# Side-chain changes in a minibinder against FlaF

The target is the flagellar protein FlaF from Pseudomonadota.

Target sequence: MSPELQLQQARRRNEHGDDLMMAEVAQLDGIAAQLMRVQRHWHDDDRERQLAAALAASRSTWHAIQAALAEATLPLPLEVRQNLLILSVYAESKIGACEAAPDADTLGSLIALTRTLAGSLKEWREAA

Starting binder sequence: SELEKLARELRRALEKTDDPDLIEALEELLEEVEDEIAKGTSPALIIDDLLIRTFSLYMDVQIARFRRANQ

Co-folded model of the target and the binder:
Amino acid sequence: MSPELQLQQARRRNEHGDDLMMAEVAQLDGIAAQLMRVQRHWHDDDRERQLAAALAASRSTWHAIQAALAEATLPLPLEVRQNLLILSVYAESKIGACEAAPDADTLGSLIALTRTLAGSLKEWREAA
Amino acid sequence: SELEKLARELRRALEKTDDPDLIEALEELLEEVEDEIAKGTSPALIIDDLLIRTFSLYMDVQIARFRRANQ
């Protein structure tokens, strides 16, 4: 395979990985915004329904992120992926804690974890 | 323990950066984590704040290393 063809294939893999990363960032930003709305409206009559919907969306998004980190489909070094997987385990634990015992501080922790991962992925993409 | 894991991550990050502002931030957070270990503090009481700050600083170090390697 020629060096020129190898360079073309590398560029296409990088573009695909960058697109996947930004899609994951958009999903994380979306659930963070949804969770923040529940936090701001914590005492509303339908809080329990809104929290359940936001936590279900969060679980789905975090599950997809964990798979992407584990399968190396994101353009991140192994050491970074391993540390972000650790962060995702804590986020899933917080989702479960909020489901079992809804608490505004626990929700705040989940929001912060979600925003931290989204920000980390965005900053990494911009630096690469 | 989870606190000891965070302390190990902070020490690893310190080995990877020579940025004075990052070194200062990492050393301050490491002191906080080591103080909580010495007190015997339950990780469940403080782990969220320390974990979030640790991973944020870790990513700052890795991005700085990446940028330097690509200068």

Every structure and every effect on binding described here comes from computation, not experiment.

## 1. K16→Q

Versus the starting design, our first reference, the K16→Q variant is probably an equally good binder. K16, on binder helix 1, forms a salt bridge with target E79, and glutamine replaces it with a hydrogen bond. A neutral polar partner seems to serve about as well as a charged one. The reference keeps K16.

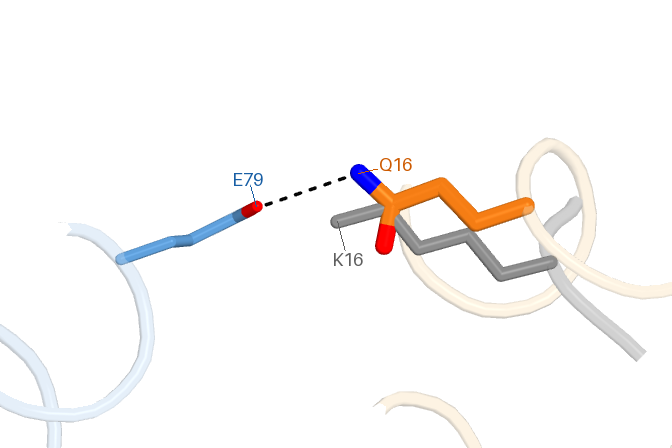
K16→Q beside target E79, with the old side chain in gray, the new one in orange and the target residue in blue. These views use one predicted model apiece and draw its polar contacts as dashes; the text counts only contacts that most of the models share.

## 2. E2→M

Introduced into the binder, E2→M greatly improves predicted affinity. The helix 1 glutamate both hydrogen-bonds to target Y90 and rests against it, while methionine keeps only the packing. A flexible nonpolar chain may suit the aromatic ring better than a carboxylate does. Elsewhere, binder L45 and I63 gain contacts with target D105 and A127, respectively. This variant becomes the reference.

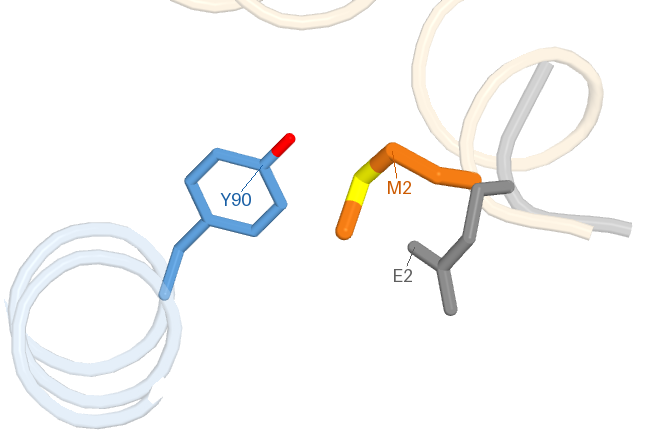
E2→M beside target Y90.

## 3. I52→T

Computationally, the binder carrying I52→T binds much less favorably than the reference. I52, on helix 3, lies against target A112, L113 and T116, and threonine reaches only the first two. Though branched like isoleucine, it is smaller and more polar, and probably fits this largely nonpolar patch poorly. I52 stays.

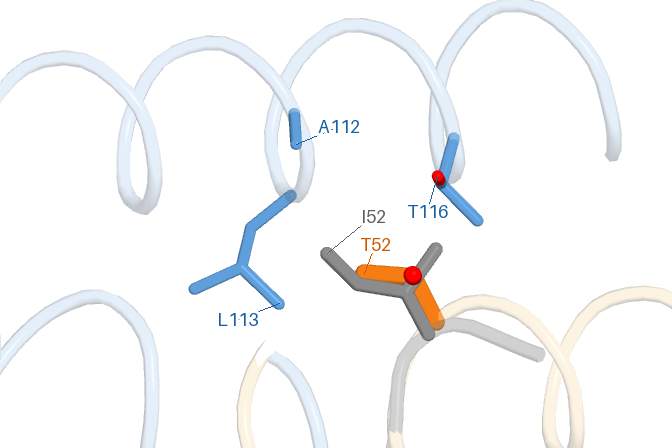
I52→T with target A112, L113 and T116.

## 4. D48→G

Against the reference, the D48→G variant is predicted to be by far the weaker binder. D48, on helix 3, hydrogen-bonds to target Y90 and S109 and forms a salt bridge with target K94. The variant cannot be placed reliably on the target, so its contacts are unknown. Glycine has no side chain to make those bonds and may also loosen the helix. D48 stays.

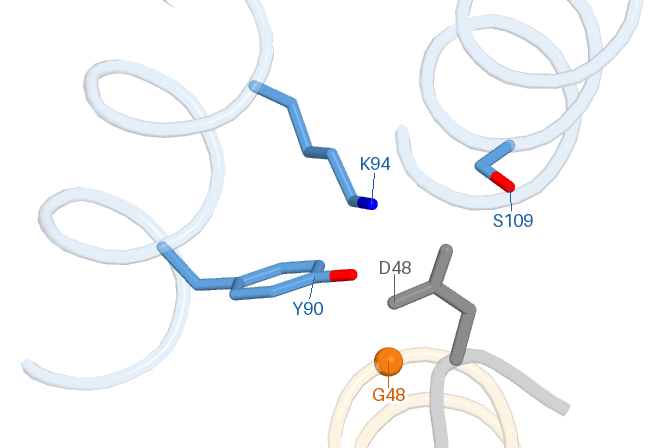
D48→G with target Y90, K94 and S109.

## 5. E31→A

The mutation E31→A leaves predicted affinity about the same. Neither residue at this helix 2 position touches the target consistently, which probably explains the tolerance. Binder M59 loses its contact with target V80 at no evident cost. The reference is unchanged.

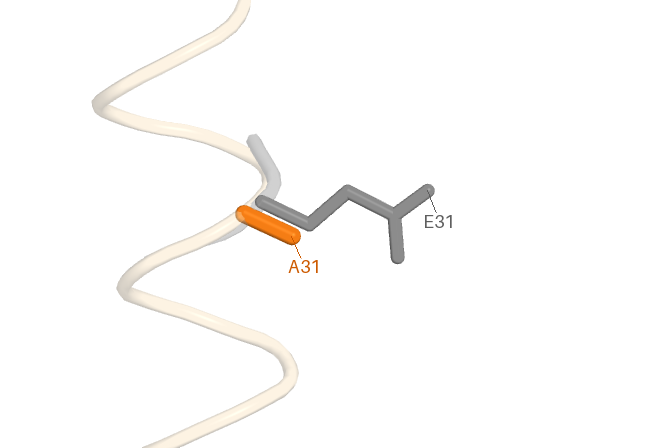
E31→A, with no target residue near enough to be drawn.

## 6. K16→R

In the computation, the binder carrying K16→R binds comparably to the reference. Arginine preserves the salt bridge to target E79 and also leans against that residue, while binder Y58 gains a hydrogen bond to it. These added contacts bring no clear benefit, and the mutation is set aside.

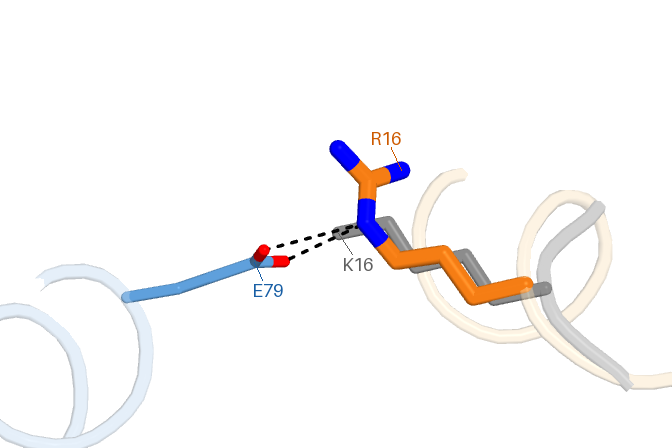
K16→R beside target E79.

## 7. Q62→Y

Versus the reference, the Q62→Y variant is expected to bind much more weakly. Q62, on helix 3, hydrogen-bonds to target E79 and touches target V80. Tyrosine does both and also presses against E79, but binder R65 loses its salt bridge to that glutamate. Contact with target A127 also passes from binder I63 to F66. The bulky ring may be disturbing its neighbors, and Q62 stays.

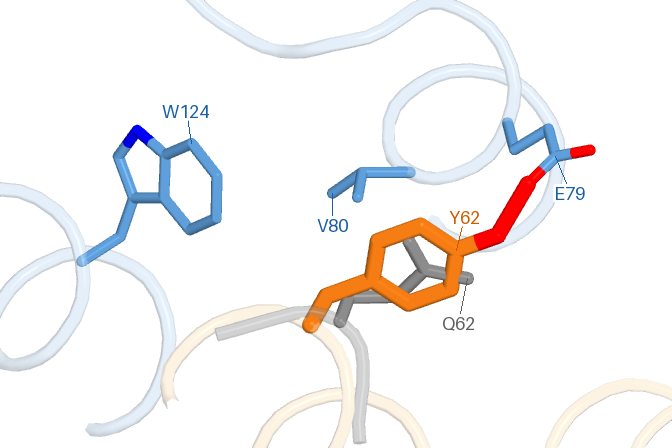
Q62→Y with target E79, V80 and W124.

## 8. K16→Q

Introduced into the reference that now carries M2, K16→Q greatly improves predicted affinity. The lysine's salt bridge to target E79 disappears, and glutamine only grazes that residue. Binder R12 takes over the bridge, while binder E9 gains a hydrogen bond to target N83 and comes near the like charge of E79. Binder Q62 loses its hydrogen bond to E79, and binder I63 its contact with target A127.

The same mutation is neutral in trial 1, so its value appears to depend on the rest of the binder, perhaps through how helix 1 settles. E2→M/K16→Q becomes the reference.

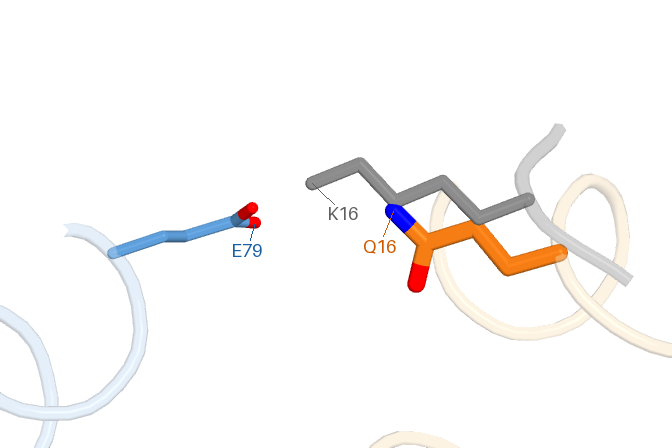
K16→Q beside target E79.

## 9. M59→N

Computationally, the binder carrying M59→N binds far less favorably than the reference. M59, on helix 3, rests against target V80 and S120. Asparagine gives up V80 and hydrogen-bonds to target S120, E123 and W124, with several contacts shifting elsewhere. Polar groups must shed water to bond at an interface, so the new bonds may not repay the lost nonpolar packing. M59 stays.

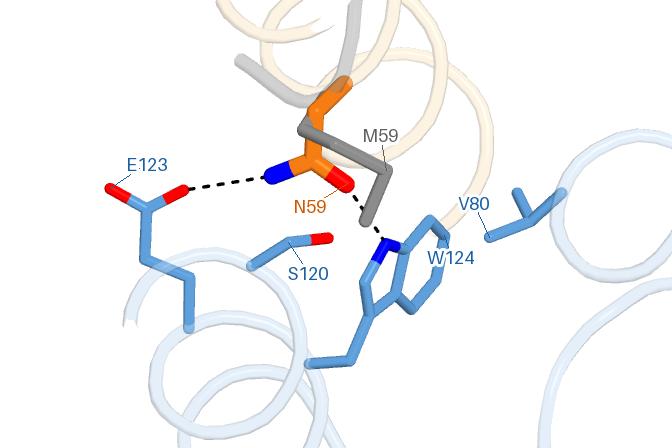
M59→N with target V80, S120, E123 and W124.

## 10. I52→L

Compared with the reference, the I52→L variant is predicted to be much the weaker binder. Leucine touches the same target residues, A112, L113 and T116, so the local contacts do not explain the drop. Its different branching may shift the binder: among other changes, binder E9 loses its bond to target N83, and binder L45 leaves target D105. Together with trial 3, this suggests that shape matters as well as hydrophobicity. I52 stays.

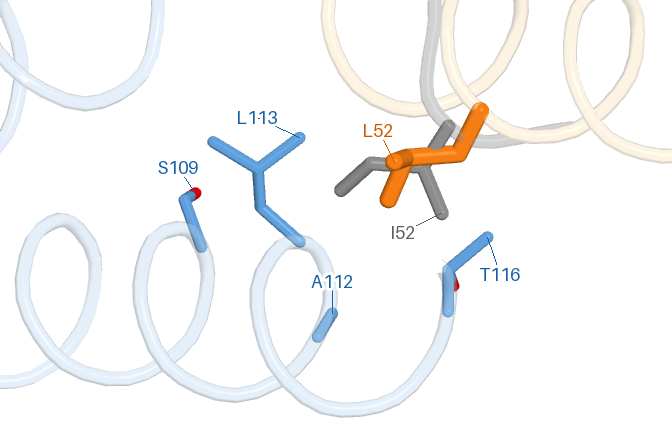
I52→L with target S109, A112, L113 and T116.

## 11. S56→K

With S56→K in the binder, modelled affinity is conserved. S56, on helix 3, scarcely reaches target T116, whereas the longer lysine lies against it. Losses elsewhere, including the bond from binder E9 to target N83, may offset that gain. The reference keeps S56.

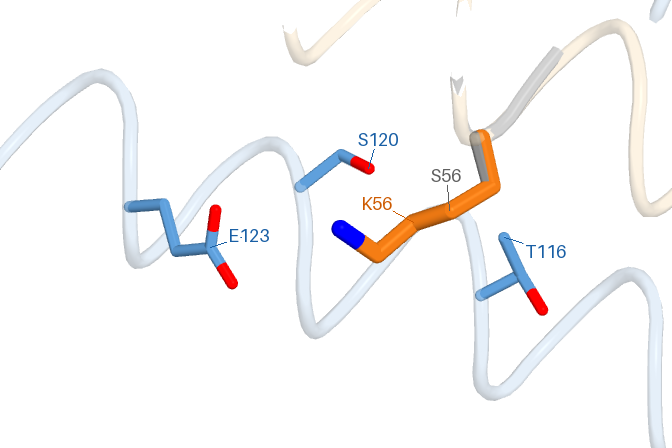
S56→K with target T116, S120 and E123.

## 12. D48→M

In the computation, the binder carrying D48→M binds much less favorably than the reference. Methionine still touches target Y90, K94 and S109 and adds L113, but it makes neither the hydrogen bonds nor the salt bridge. Since glycine also fares badly, the carboxylate's polar bonds are probably what this site rewards. D48 stays.

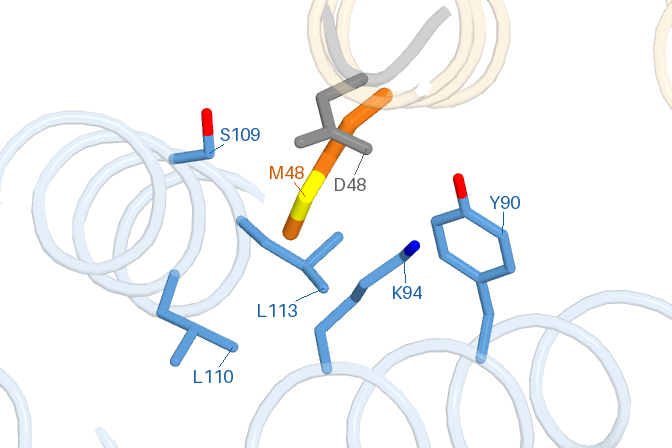
D48→M with target Y90, K94, S109, L110 and L113.

## 13. E9→R

Versus the reference, the E9→R variant is predicted to bind far more weakly. On helix 1, arginine keeps the hydrogen bond to target N83 and removes the like-charge pairing with target E79, so its own contacts do not account for the result. Elsewhere, binder F55 trades target L84 and T116 for N83 and I86, and binder D48 no longer lies against target K94. The long, charged chain may alter how the binder sits. The mutation is dropped.

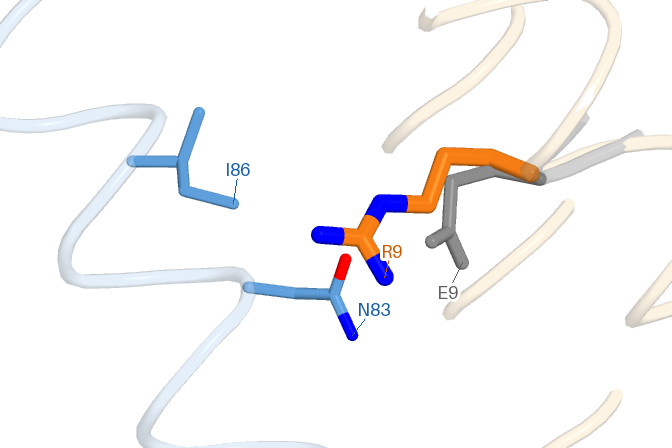
E9→R with target N83 and I86.

## 14. E9→I

Introduced into the binder, E9→I improves predicted affinity. Isoleucine exchanges the hydrogen bond to target N83 for packing and removes the negative charge near target E79. Arginine removes that charge too, so the compact nonpolar shape probably matters.

Along helix 1, M2 gains contact with target I86, R12 lies against target E79, and Q16 hydrogen-bonds to it. On helix 3, I52 and F55 lose contact with target T116, and F55 also with target L117. This variant becomes the reference.

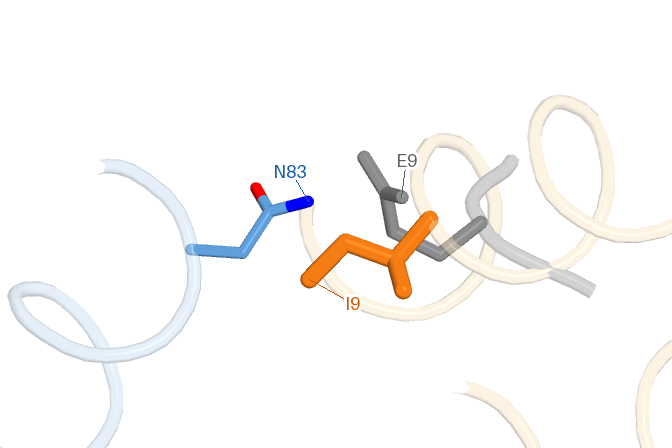
E9→I beside target N83.

## 15. S56→Q

Computationally, the binder carrying S56→Q binds about as well as the reference. Glutamine rests against target T116 and hydrogen-bonds to it, where serine only brushes it. Closer contact with this threonine seems to add little, and S56 stays.

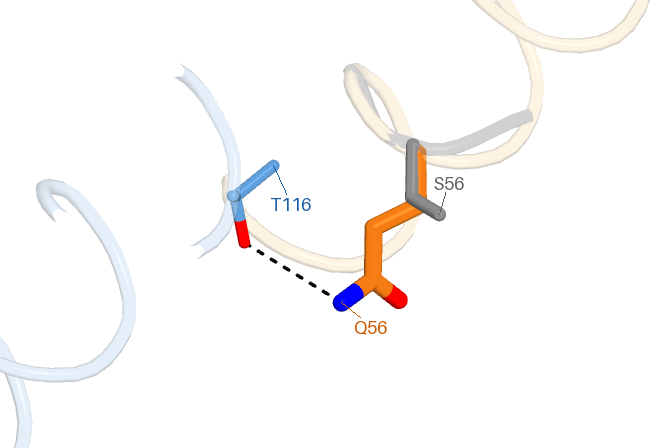
S56→Q beside target T116.

## 16. K5→V

Against the reference, the K5→V variant is expected to be an equally good binder. Both side chains reach from helix 1 to target I86. This suggests that lysine contributes through its hydrocarbon stem, a role valine can also fill. The reference keeps K5.

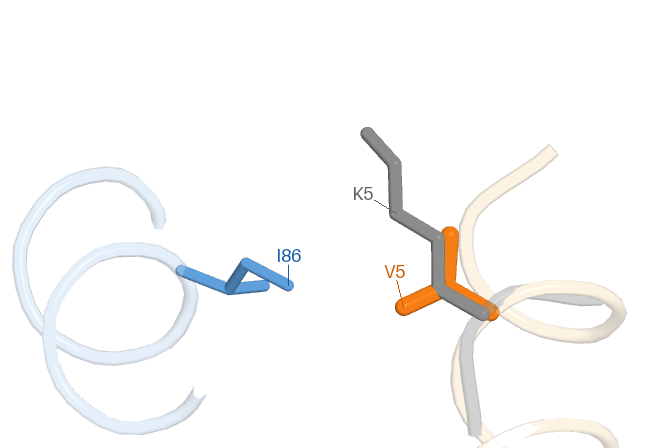
K5→V beside target I86.

## 17. S56→K

Introduced into the reference that now carries I9, S56→K conserves predicted affinity. Lysine again turns a marginal contact with target T116 into packing, and this time adds a salt bridge to target E123. Fixing a flexible, well-hydrated side chain in place may cost as much as the bridge returns. S56 stays.

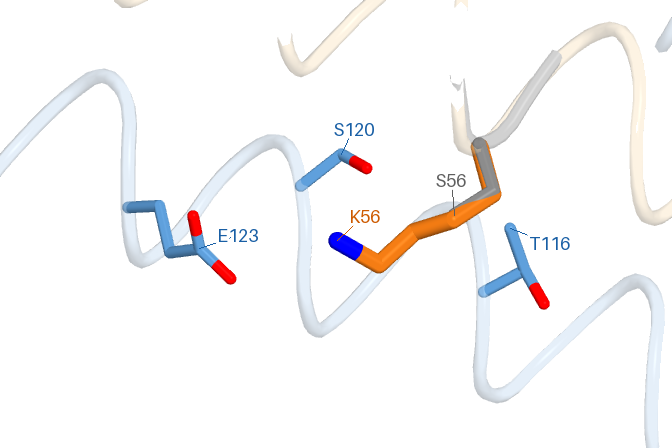
S56→K with target T116, S120 and E123.

## The best design and what FlaF favors

The best design in the series carries E2→M/E9→I/K16→Q. It is predicted to bind far better than the start, and its interface is modelled with confidence.

Final sequence: SMLEKLARILRRALEQTDDPDLIEALEELLEEVEDEIAKGTSPALIIDDLLIRTFSLYMDVQIARFRRANQ

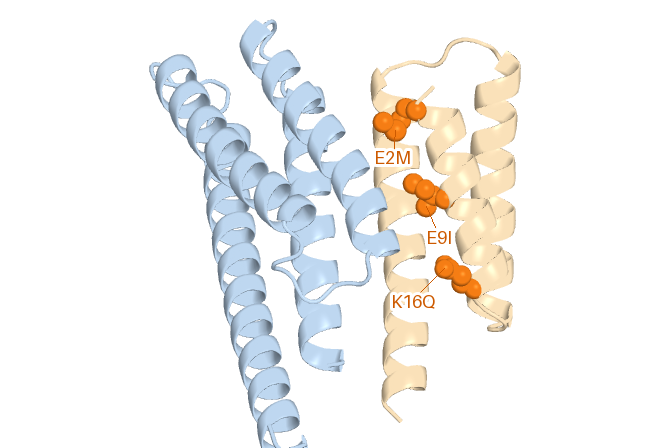
The final complex, with the target in pale blue, the binder in pale orange and the side chains that differ from the start as orange spheres.

Binder helix 3 carries most of the interface. The predictions favor aspartate at 48 for its polar bonds to target Y90, K94 and S109, isoleucine at 52 against target A112 and L113, methionine at 59 against target V80 and S120, and glutamine over tyrosine at 62. Binder L51, F55, Y58, I63 and F66 also line the interface, though no trial tests them.

On helix 1, the predictions favor nonpolar side chains over glutamate: methionine at 2 against target I86 and Y90, and isoleucine at 9 against target N83. Once M2 is present, they favor neutral glutamine at 16, with binder R12 supplying the salt bridge to target E79. Binder positions 5, 31 and 56 tolerate the substitutions tried.

The predictions disfavor removing the carboxylate at 48, reshaping the side chain at 52, a short polar residue at 59, a bulky ring at 62 and arginine at 9. They favor side chains whose shape and polarity match the local surface, and an extra hydrogen bond or salt bridge does not by itself ensure better predicted binding.